User: The target is a DUF306 domain-containing protein from Corynebacterium.

Target sequence: MARALYALATAAALTLSACGAKEDIWQVTAVYTDPSVPGDLPADAHGSANFSLSGSTVHGTTPCALVTAQVTLEDEQVSIDSVDMRPRSGVDCTGGRLHTHEQLASLLEPGLLFDVNVHPNSRLSLVKVDPDVVDTPIITLRKL

Starting minibinder: MREYRRFLDELVEEIAERYGIPPMRVRALLFEIAFELGEEGVREVKRRAAENPDGDFPEIAREVREAAA

Computed backbone of the complex, before any changes:
Amino acid sequence: MARALYALATAAALTLSACGAKEDIWQVTAVYTDPSVPGDLPADAHGSANFSLSGSTVHGTTPCALVTAQVTLEDEQVSIDSVDMRPRSGVDCTGGRLHTHEQLASLLEPGLLFDVNVHPNSRLSLVKVDPDVVDTPIITLRKL
Amino acid sequence: MREYRRFLDELVEEIAERYGIPPMRVRALLFEIAFELGEEGVREVKRRAAENPDGDFPEIAREVREAAA
Repeated sequence: MARALYALATAAALTLSACGAKEDIWQVTAVYTDPSVPGDLPADAHGSANFSLSGSTVHGTTPCALVTAQVTLEDEQVSIDSVDMRPRSGVDCTGGRLHTHEQLASLLEPGLLFDVNVHPNSRLSLVKVDPDVVDTPIITLRKL
Repeated sequence: MREYRRFLDELVEEIAERYGIPPMRVRALLFEIAFELGEEGVREVKRRAAENPDGDFPEIAREVREAAA
């Protein structure tokens, strides 16, 4: 009984669809791609990677690029179907911005699948799914 | 900075080994604590983990965040 009710509530959380609310903007707060390195963003990259979802389309930025991606969201997972990434003009794509951009670019590729974990205080984790790897990359985000 | 970074690295290794959780997931959980509660929150998580070594680390971390809220 209780599991079925929670499953229905989880399905109702798909109100992230355009039908249910204004589009939220999710700011990247950390990116983990190396288990020996802290994932927090460099100071010069903070605030420069943001994403929103409208229907099945993700629009956003990395520190160095404009991103448009087609995704499929199902069963608390998101998969990337296609990605268009174009350089941002007028930005200084060096140092921490370049580092963070390269991390995100490596995780925004067609065919990749992420578990979506919802946390308190309007925060999300995207954990890369890879059955051959124990410790996979993670992106953390907060709602603005 | 050197001192906290070493402390953090050692804690990540300890938690990952004790609870069988991948190191990057441990880092992400500790980051959420540090972001909201600072270093004091991370030290509280270490203390509670030592008190409950057979427990569920994600739940321990969640409880620290909730107790401080």

All structures and binding outcomes here are computed rather than measured.

Would F35L with A61V strengthen the binder's grip?

Advisor: Yes, predicted binding strengthens, and both edits carry forward. The starting binder has no reliable docking position. Now Leu35, in its second helix, grazes target Arg123, while Val61, in its fourth, makes no lasting contact. Such sparse contacts don't explain the gain.

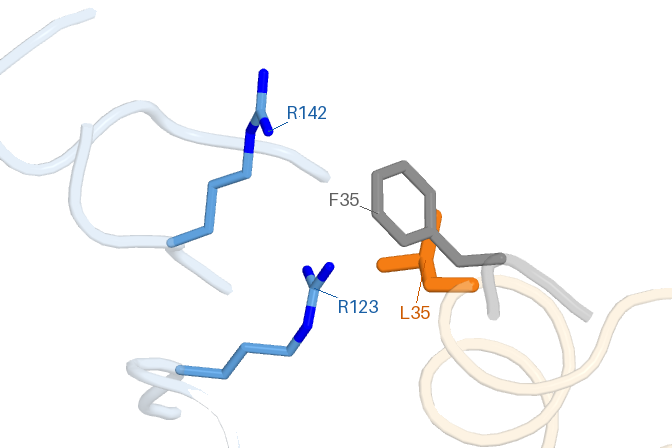
F35L beside target Arg123 and Arg142, with the old side chain gray, the new one orange and target residues blue. Dashes in these pictures mark polar contacts in a single prediction; the description keeps to bonds found in a majority of the models.

User: Is F31H with E36D a gain-of-affinity change?

Advisor: Yes, predicted affinity improves, making this the current lead. In the second helix, Phe31 rests against target Thr29, Ala30 and Asp40; His31 only brushes these and Tyr32. Glu36 hardly reaches target Asn121, but the shorter Asp36 hydrogen-bonds to it and forms a salt bridge with Arg123, plausibly outweighing the looser packing.

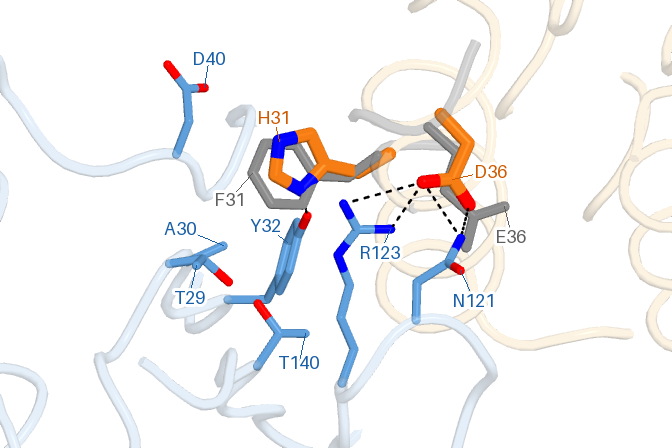
F31H and E36D with target Thr29, Tyr32, Asp40, Asn121 and Arg123.

User: Do R25Y and R27L make a weaker binder?

Advisor: Yes, far weaker in the prediction, with no dependable placement. In the current lead, Arg25 skims target Asp135 and Ile138, while Arg27 lies against Tyr32 and Val37 and hydrogen-bonds to the Pro35 backbone. Losing both positive charges near acidic loops may hurt.

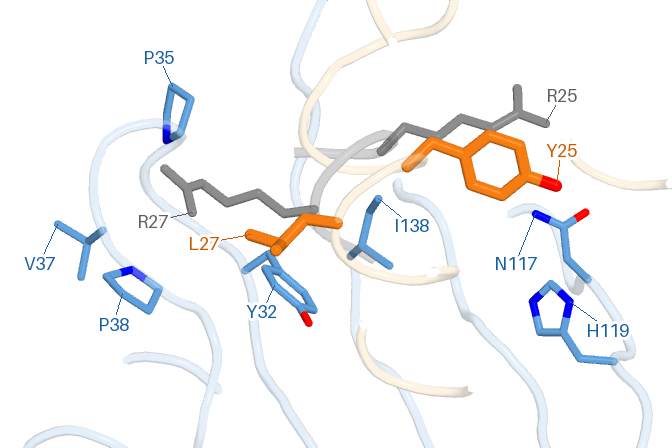
R25Y and R27L near target Tyr32, Pro35 and Ile138.

User: Claim: the P22K, R27Q mutant beats the current lead. Agree or disagree?

Advisor: Disagree; it is predicted to bind far worse and finds no settled position. The binder's loop residue Pro22 sits against target Val134 and Asp135, and lysine would give up its rigidity. Gln27 might also miss arginine's reach toward target Pro35.

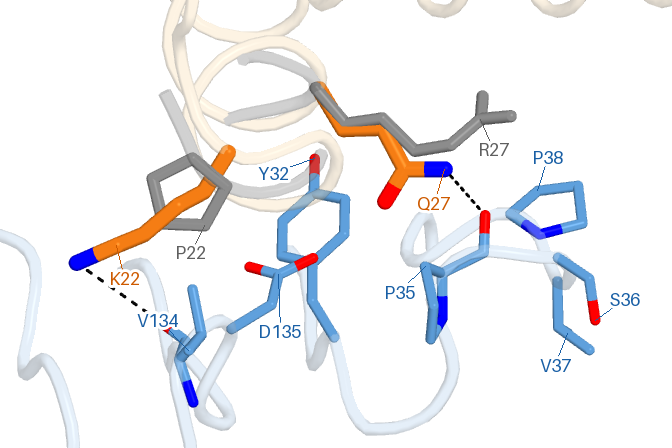
P22K and R27Q near target Pro35, Val134 and Asp135.

User: Is the R27M, E32L mutant going to bind worse?

Advisor: No, far better by prediction, and it becomes the current lead. Met27 gives up arginine's hydrogen bond but nestles against target Tyr32 and Pro35. Leu32 trades a salt bridge with target Arg123 for packing against His119, Arg123 and Thr140, suggesting this strand surface suits nonpolar side chains. Elsewhere, binder Arg5 gains a salt bridge to target Asp40 and His31 hydrogen-bonds to target Thr29, though some loop contacts go.

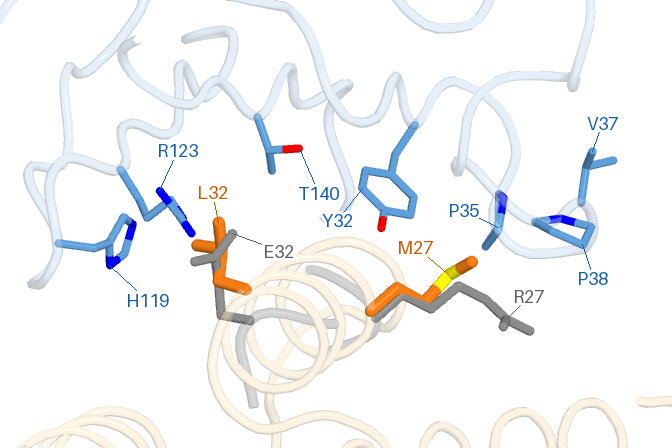
R27M and E32L with target Tyr32, Pro35, His119, Arg123 and Thr140.

User: Would R5N with R25N tighten the grip?

Advisor: No, the modelled grip weakens sharply and docking becomes uncertain. Arg5, in the first helix, touches target Pro38 and pairs with Asp40, while Arg25 leans on target Ile138. Short, neutral asparagine cannot form that salt bridge and probably lacks the reach.

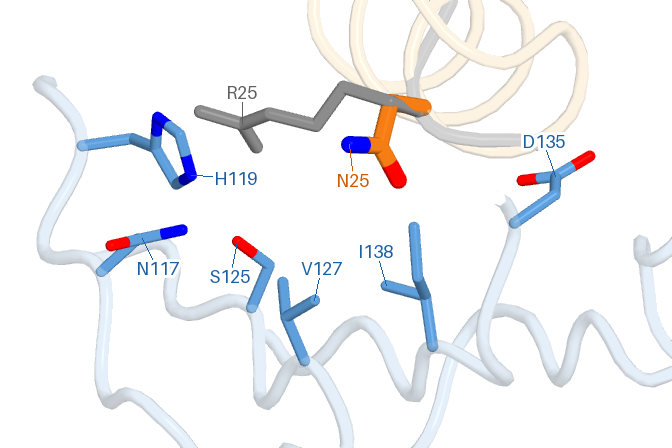
R25N overlaid on the earlier pose, near target Asp135 and Ile138.

User: Does M24E with R65W raise affinity?

Advisor: No, predicted affinity drops steeply, leaving no reliable pose. Met24, early in the second helix, tucks among target residues Tyr32 through Pro35, Asp135 and Thr136, where glutamate would likely meet repelling aspartates. In the fourth helix, bulky Trp65 may not reproduce Arg65's packing and hydrogen bond to the target Pro120 backbone.

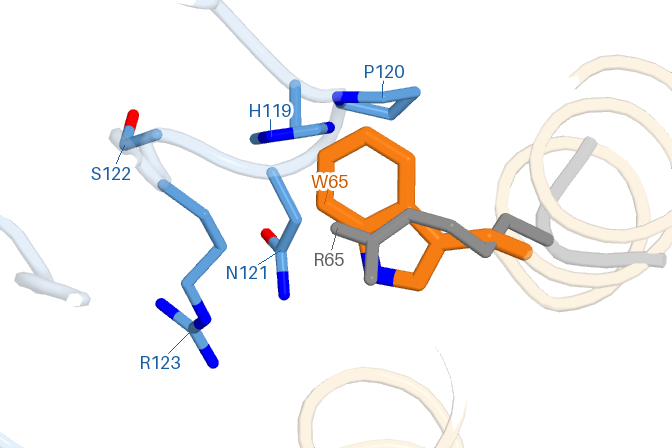
R65W overlaid on the earlier pose, near target Pro120 and Arg123.

User: I wonder whether P23E with R65K weakens binding.

Advisor: Yes, greatly, in the model. Pro23 rests on target Asp135, whereas Glu23 only grazes it and Pro35, perhaps through charge repulsion. Lys65 still touches target Pro120 and stays near the like-charged Arg123, but loses the hydrogen bond. Binder Met27 also leaves target Pro35, and His31 loses a hydrogen bond to target Thr140.

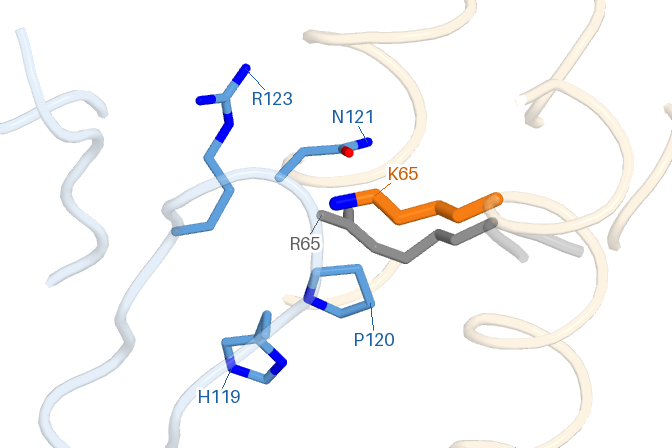
R65K beside target Pro120, Asn121 and Arg123.

User: Claim: M27L with H31T improves on the current lead. Agree?

Advisor: Disagree; computed binding is far worse, with no clear placement. Branched leucine may fit target Tyr32 and Pro35 less well than flexible Met27, and threonine may be too short for His31's hydrogen bonds to target Thr29 and Thr140.

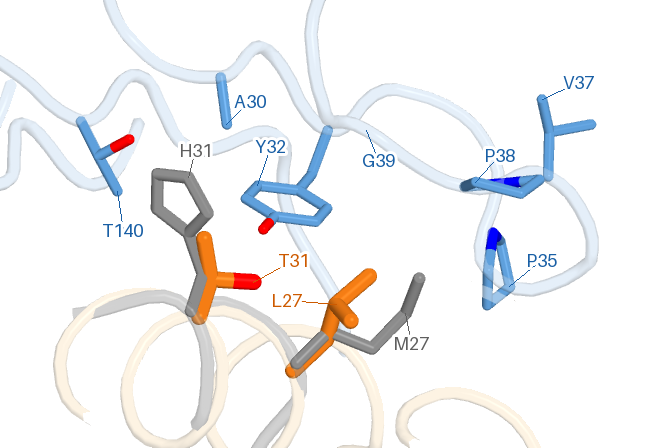
M27L and H31T overlaid on the earlier pose, near target Tyr32, Pro35 and Thr140.

User: Will the M24P, M27R mutant bind worse?

Advisor: Yes, it is expected to bind far worse, and its position is unresolved. Proline lacks Met24's reach and the amide hydrogen that may supply its backbone bond to target Asp135. Arg27 returns a charge to where methionine meets the rings of target Tyr32 and Pro35.

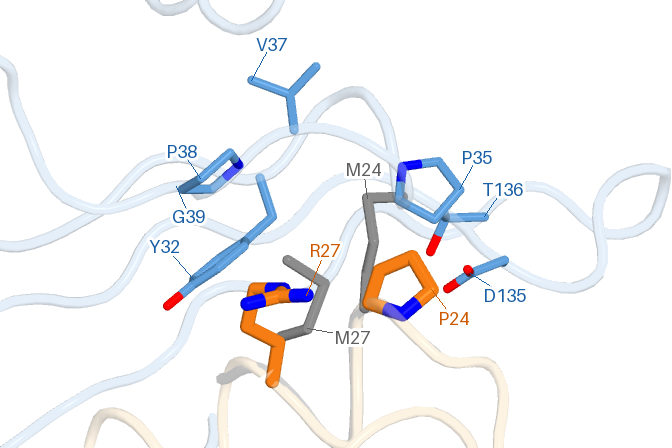
M24P and M27R overlaid on the earlier pose, near target Tyr32, Pro35 and Asp135.

User: Would R25N with D36T strengthen the hold?

Advisor: No, the predicted hold is much weaker, without a trustworthy pose. Neutral threonine cannot keep Asp36's salt bridge to target Arg123, and Asn25 may fall short of target Ile138. Both mutants containing R25N fare badly, but neither isolates it.

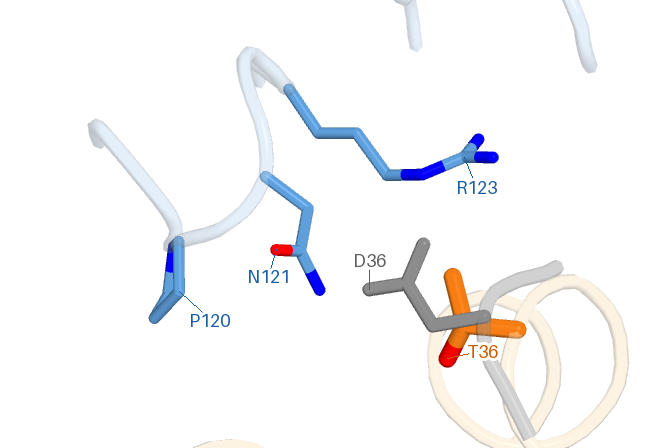
D36T beside target Pro120, Asn121 and Arg123.

User: Is M24P with L35D a gain in affinity?

Advisor: No, modelled affinity falls heavily, with no definite docking. Proline again removes Met24's long side chain from between the target's loops. Asp35 puts a charge where leucine now touches target Thr29, and both edits could destabilize the helix.

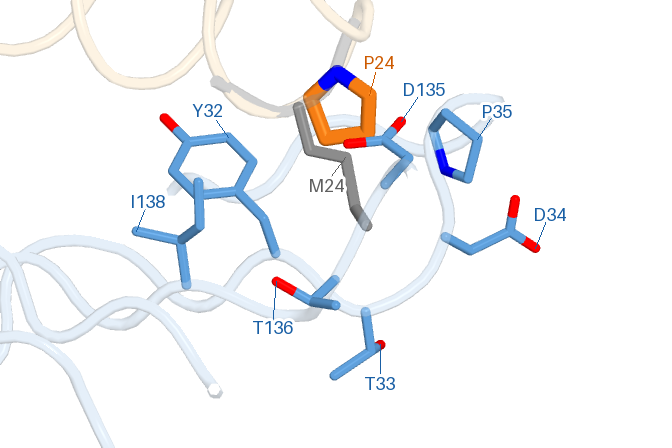
M24P overlaid on the earlier pose, among target Tyr32, Pro35 and Asp135.

User: Might M24F with R65K make a weaker binder?

Advisor: Yes, far weaker by prediction, with no convincing placement. Phenylalanine stays nonpolar, but its rigid ring may not fit Met24's niche by target Tyr32 and Pro35. R65K appears in an earlier poor mutant too, so it could share the blame.

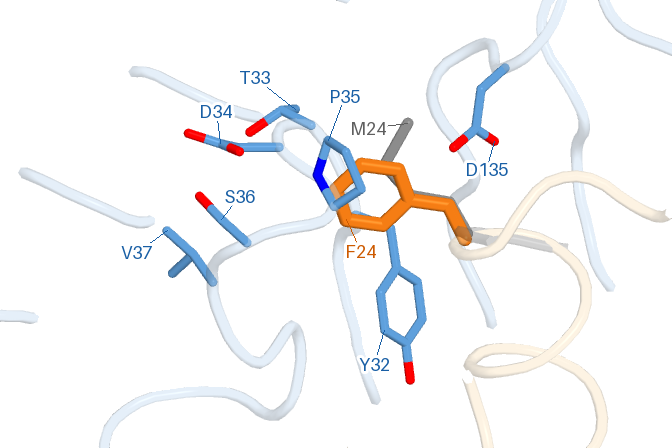
M24F overlaid on the earlier pose, among target Tyr32, Pro35 and Asp135.

User: Claim: P23K with L32M outperforms the current lead. Agree?

Advisor: Agree, it is predicted to bind better, and both edits stay. Lys23 moves from proline's spot on target Asp135 to Pro35, and its backbone hydrogen-bonds to Asp135, plausibly through the amide hydrogen proline lacks. Met32 keeps leucine's partners. Binder His31 shifts from target Thr29 and Ala30 to touch Asp40 and hydrogen-bond with Tyr32, while Leu35 settles against target Arg123.

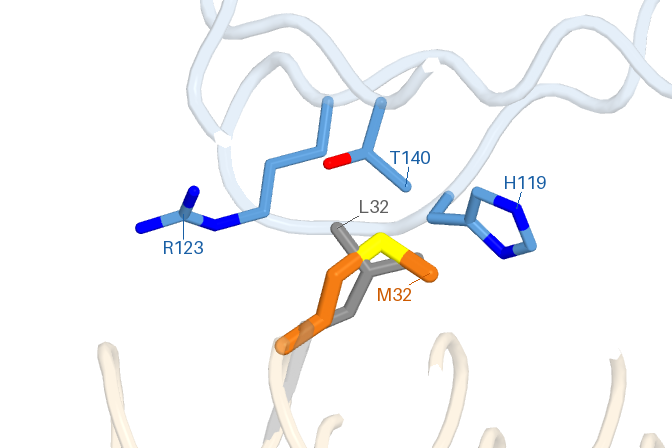
L32M against target His119, Arg123 and Thr140.

User: Is the K23W, L35I mutant going to bind worse?

Advisor: Yes, far worse in the calculation, which cannot place it reliably. Tryptophan swaps Lys23's charge and flexibility for bulk beside target Pro35 and Asp135. Isoleucine branches nearer the backbone than Leu35, which might spoil the fit against target Arg123.

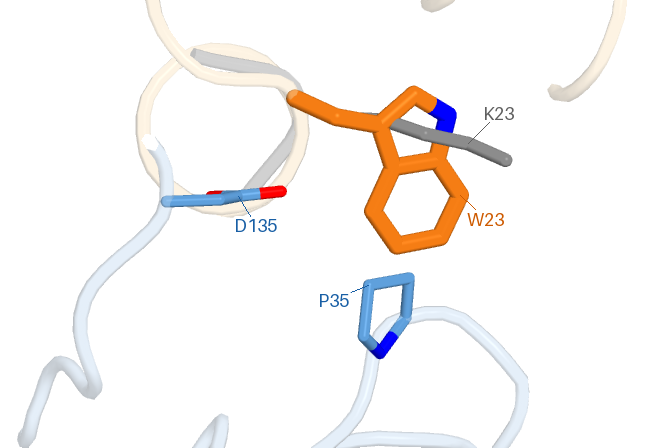
K23W beside target Pro35 and Asp135.

User: Would K23R with R65N strengthen the grip?

Advisor: Yes, the predicted grip strengthens, giving a new current lead. Arg23 keeps lysine's contacts. Asn65 still touches target Pro120 but hydrogen-bonds to Asn121 instead of the Pro120 backbone. It also removes a positive charge near target Arg123, which probably helps.

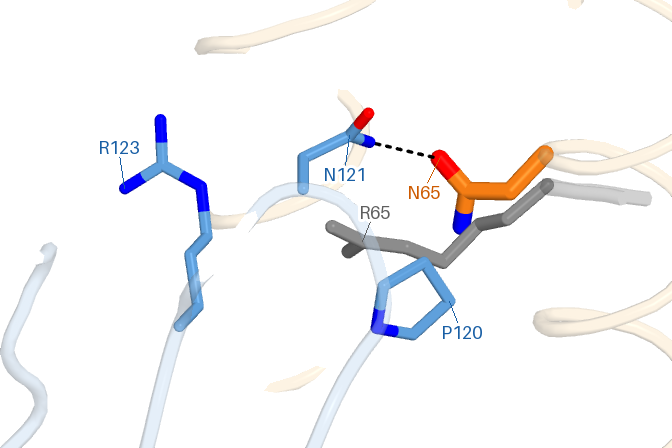
R65N beside target Pro120, Asn121 and Arg123.

User: Does L35F with D36Y improve affinity?

Advisor: No, predicted affinity falls sharply and the pose becomes uncertain. Tyrosine forfeits Asp36's salt bridge to target Arg123 and perhaps its hydrogen bond to Asn121. With Phe35 replacing the leucine against target Arg123, neighboring rings may crowd this patch.

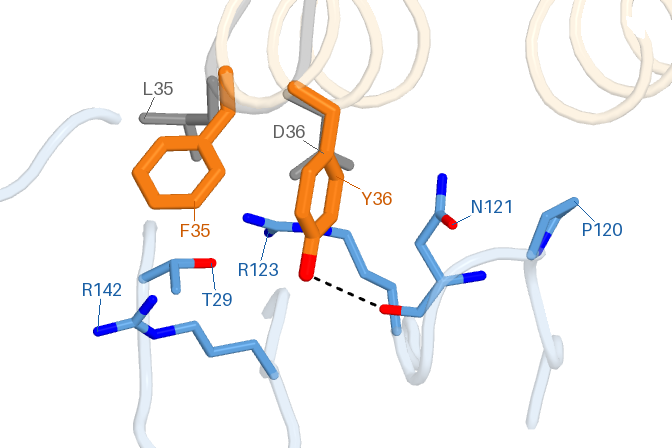
L35F and D36Y near target Asn121 and Arg123.

User: Do R23L and A28V weaken the binder?

Advisor: Yes, it is modelled as far weaker, though the contacts hardly explain why. Leu23 keeps arginine's contacts, Val28 adds target Thr140 to alanine's Tyr32 and Ile138, and binder His31 loses target Asp40. Lost charge near target Asp135 or crowding by valine could be responsible.

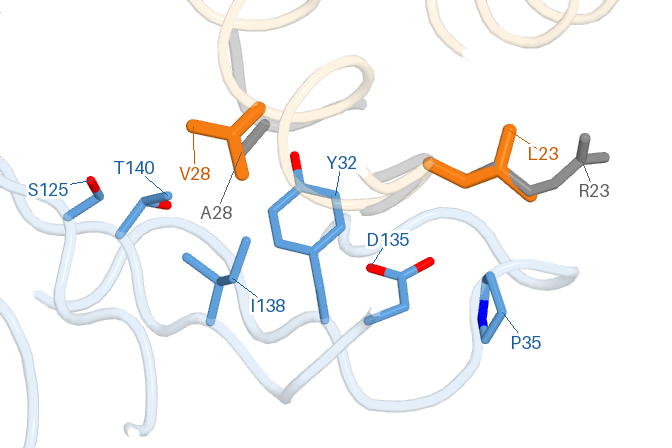
R23L and A28V with target Tyr32, Pro35, Asp135, Ile138 and Thr140.

User: Which design is best overall, and what does this target want?

Advisor: The K23R, R65N mutant is best, with a confidently modelled interface and far better predicted binding than the start.

Final sequence: MREYRRFLDELVEEIAERYGIPRMRVMALLHMIALDLGEEGVREVKRRAAENPDGDFPEIVREVNEAAA

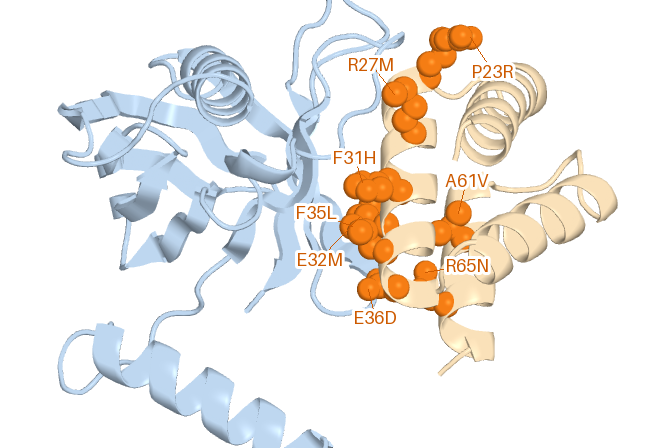
The final complex, with the target pale blue, the binder pale orange and side chains changed from the start as orange spheres.

The edits come in pairs, so preferences at single positions are inferences. The predictions favor a second helix carrying flexible nonpolar side chains: Met24 between the target's Pro35 and Asp135 loops, Met27 on target Tyr32 and Pro35, and methionine or leucine at binder position 32 on target His119 and Arg123. Small Ala28 fits against target Tyr32 and Ile138, and Leu35 against Arg123.

Around this core, they favor binder Pro22, lysine or arginine at 23 with a backbone bond to target Asp135, Arg25 on target Ile138, and His31 hydrogen-bonding to target Tyr32. Asp36 and Asn65 supply short polar partners for target Asn121, with Asp36 also countering Arg123.

They disfavor replacing Met24, acidic residues at binder positions 23 or 24, bulky rings at 23, 35, 36 or 65, and losing the negative charge at 36.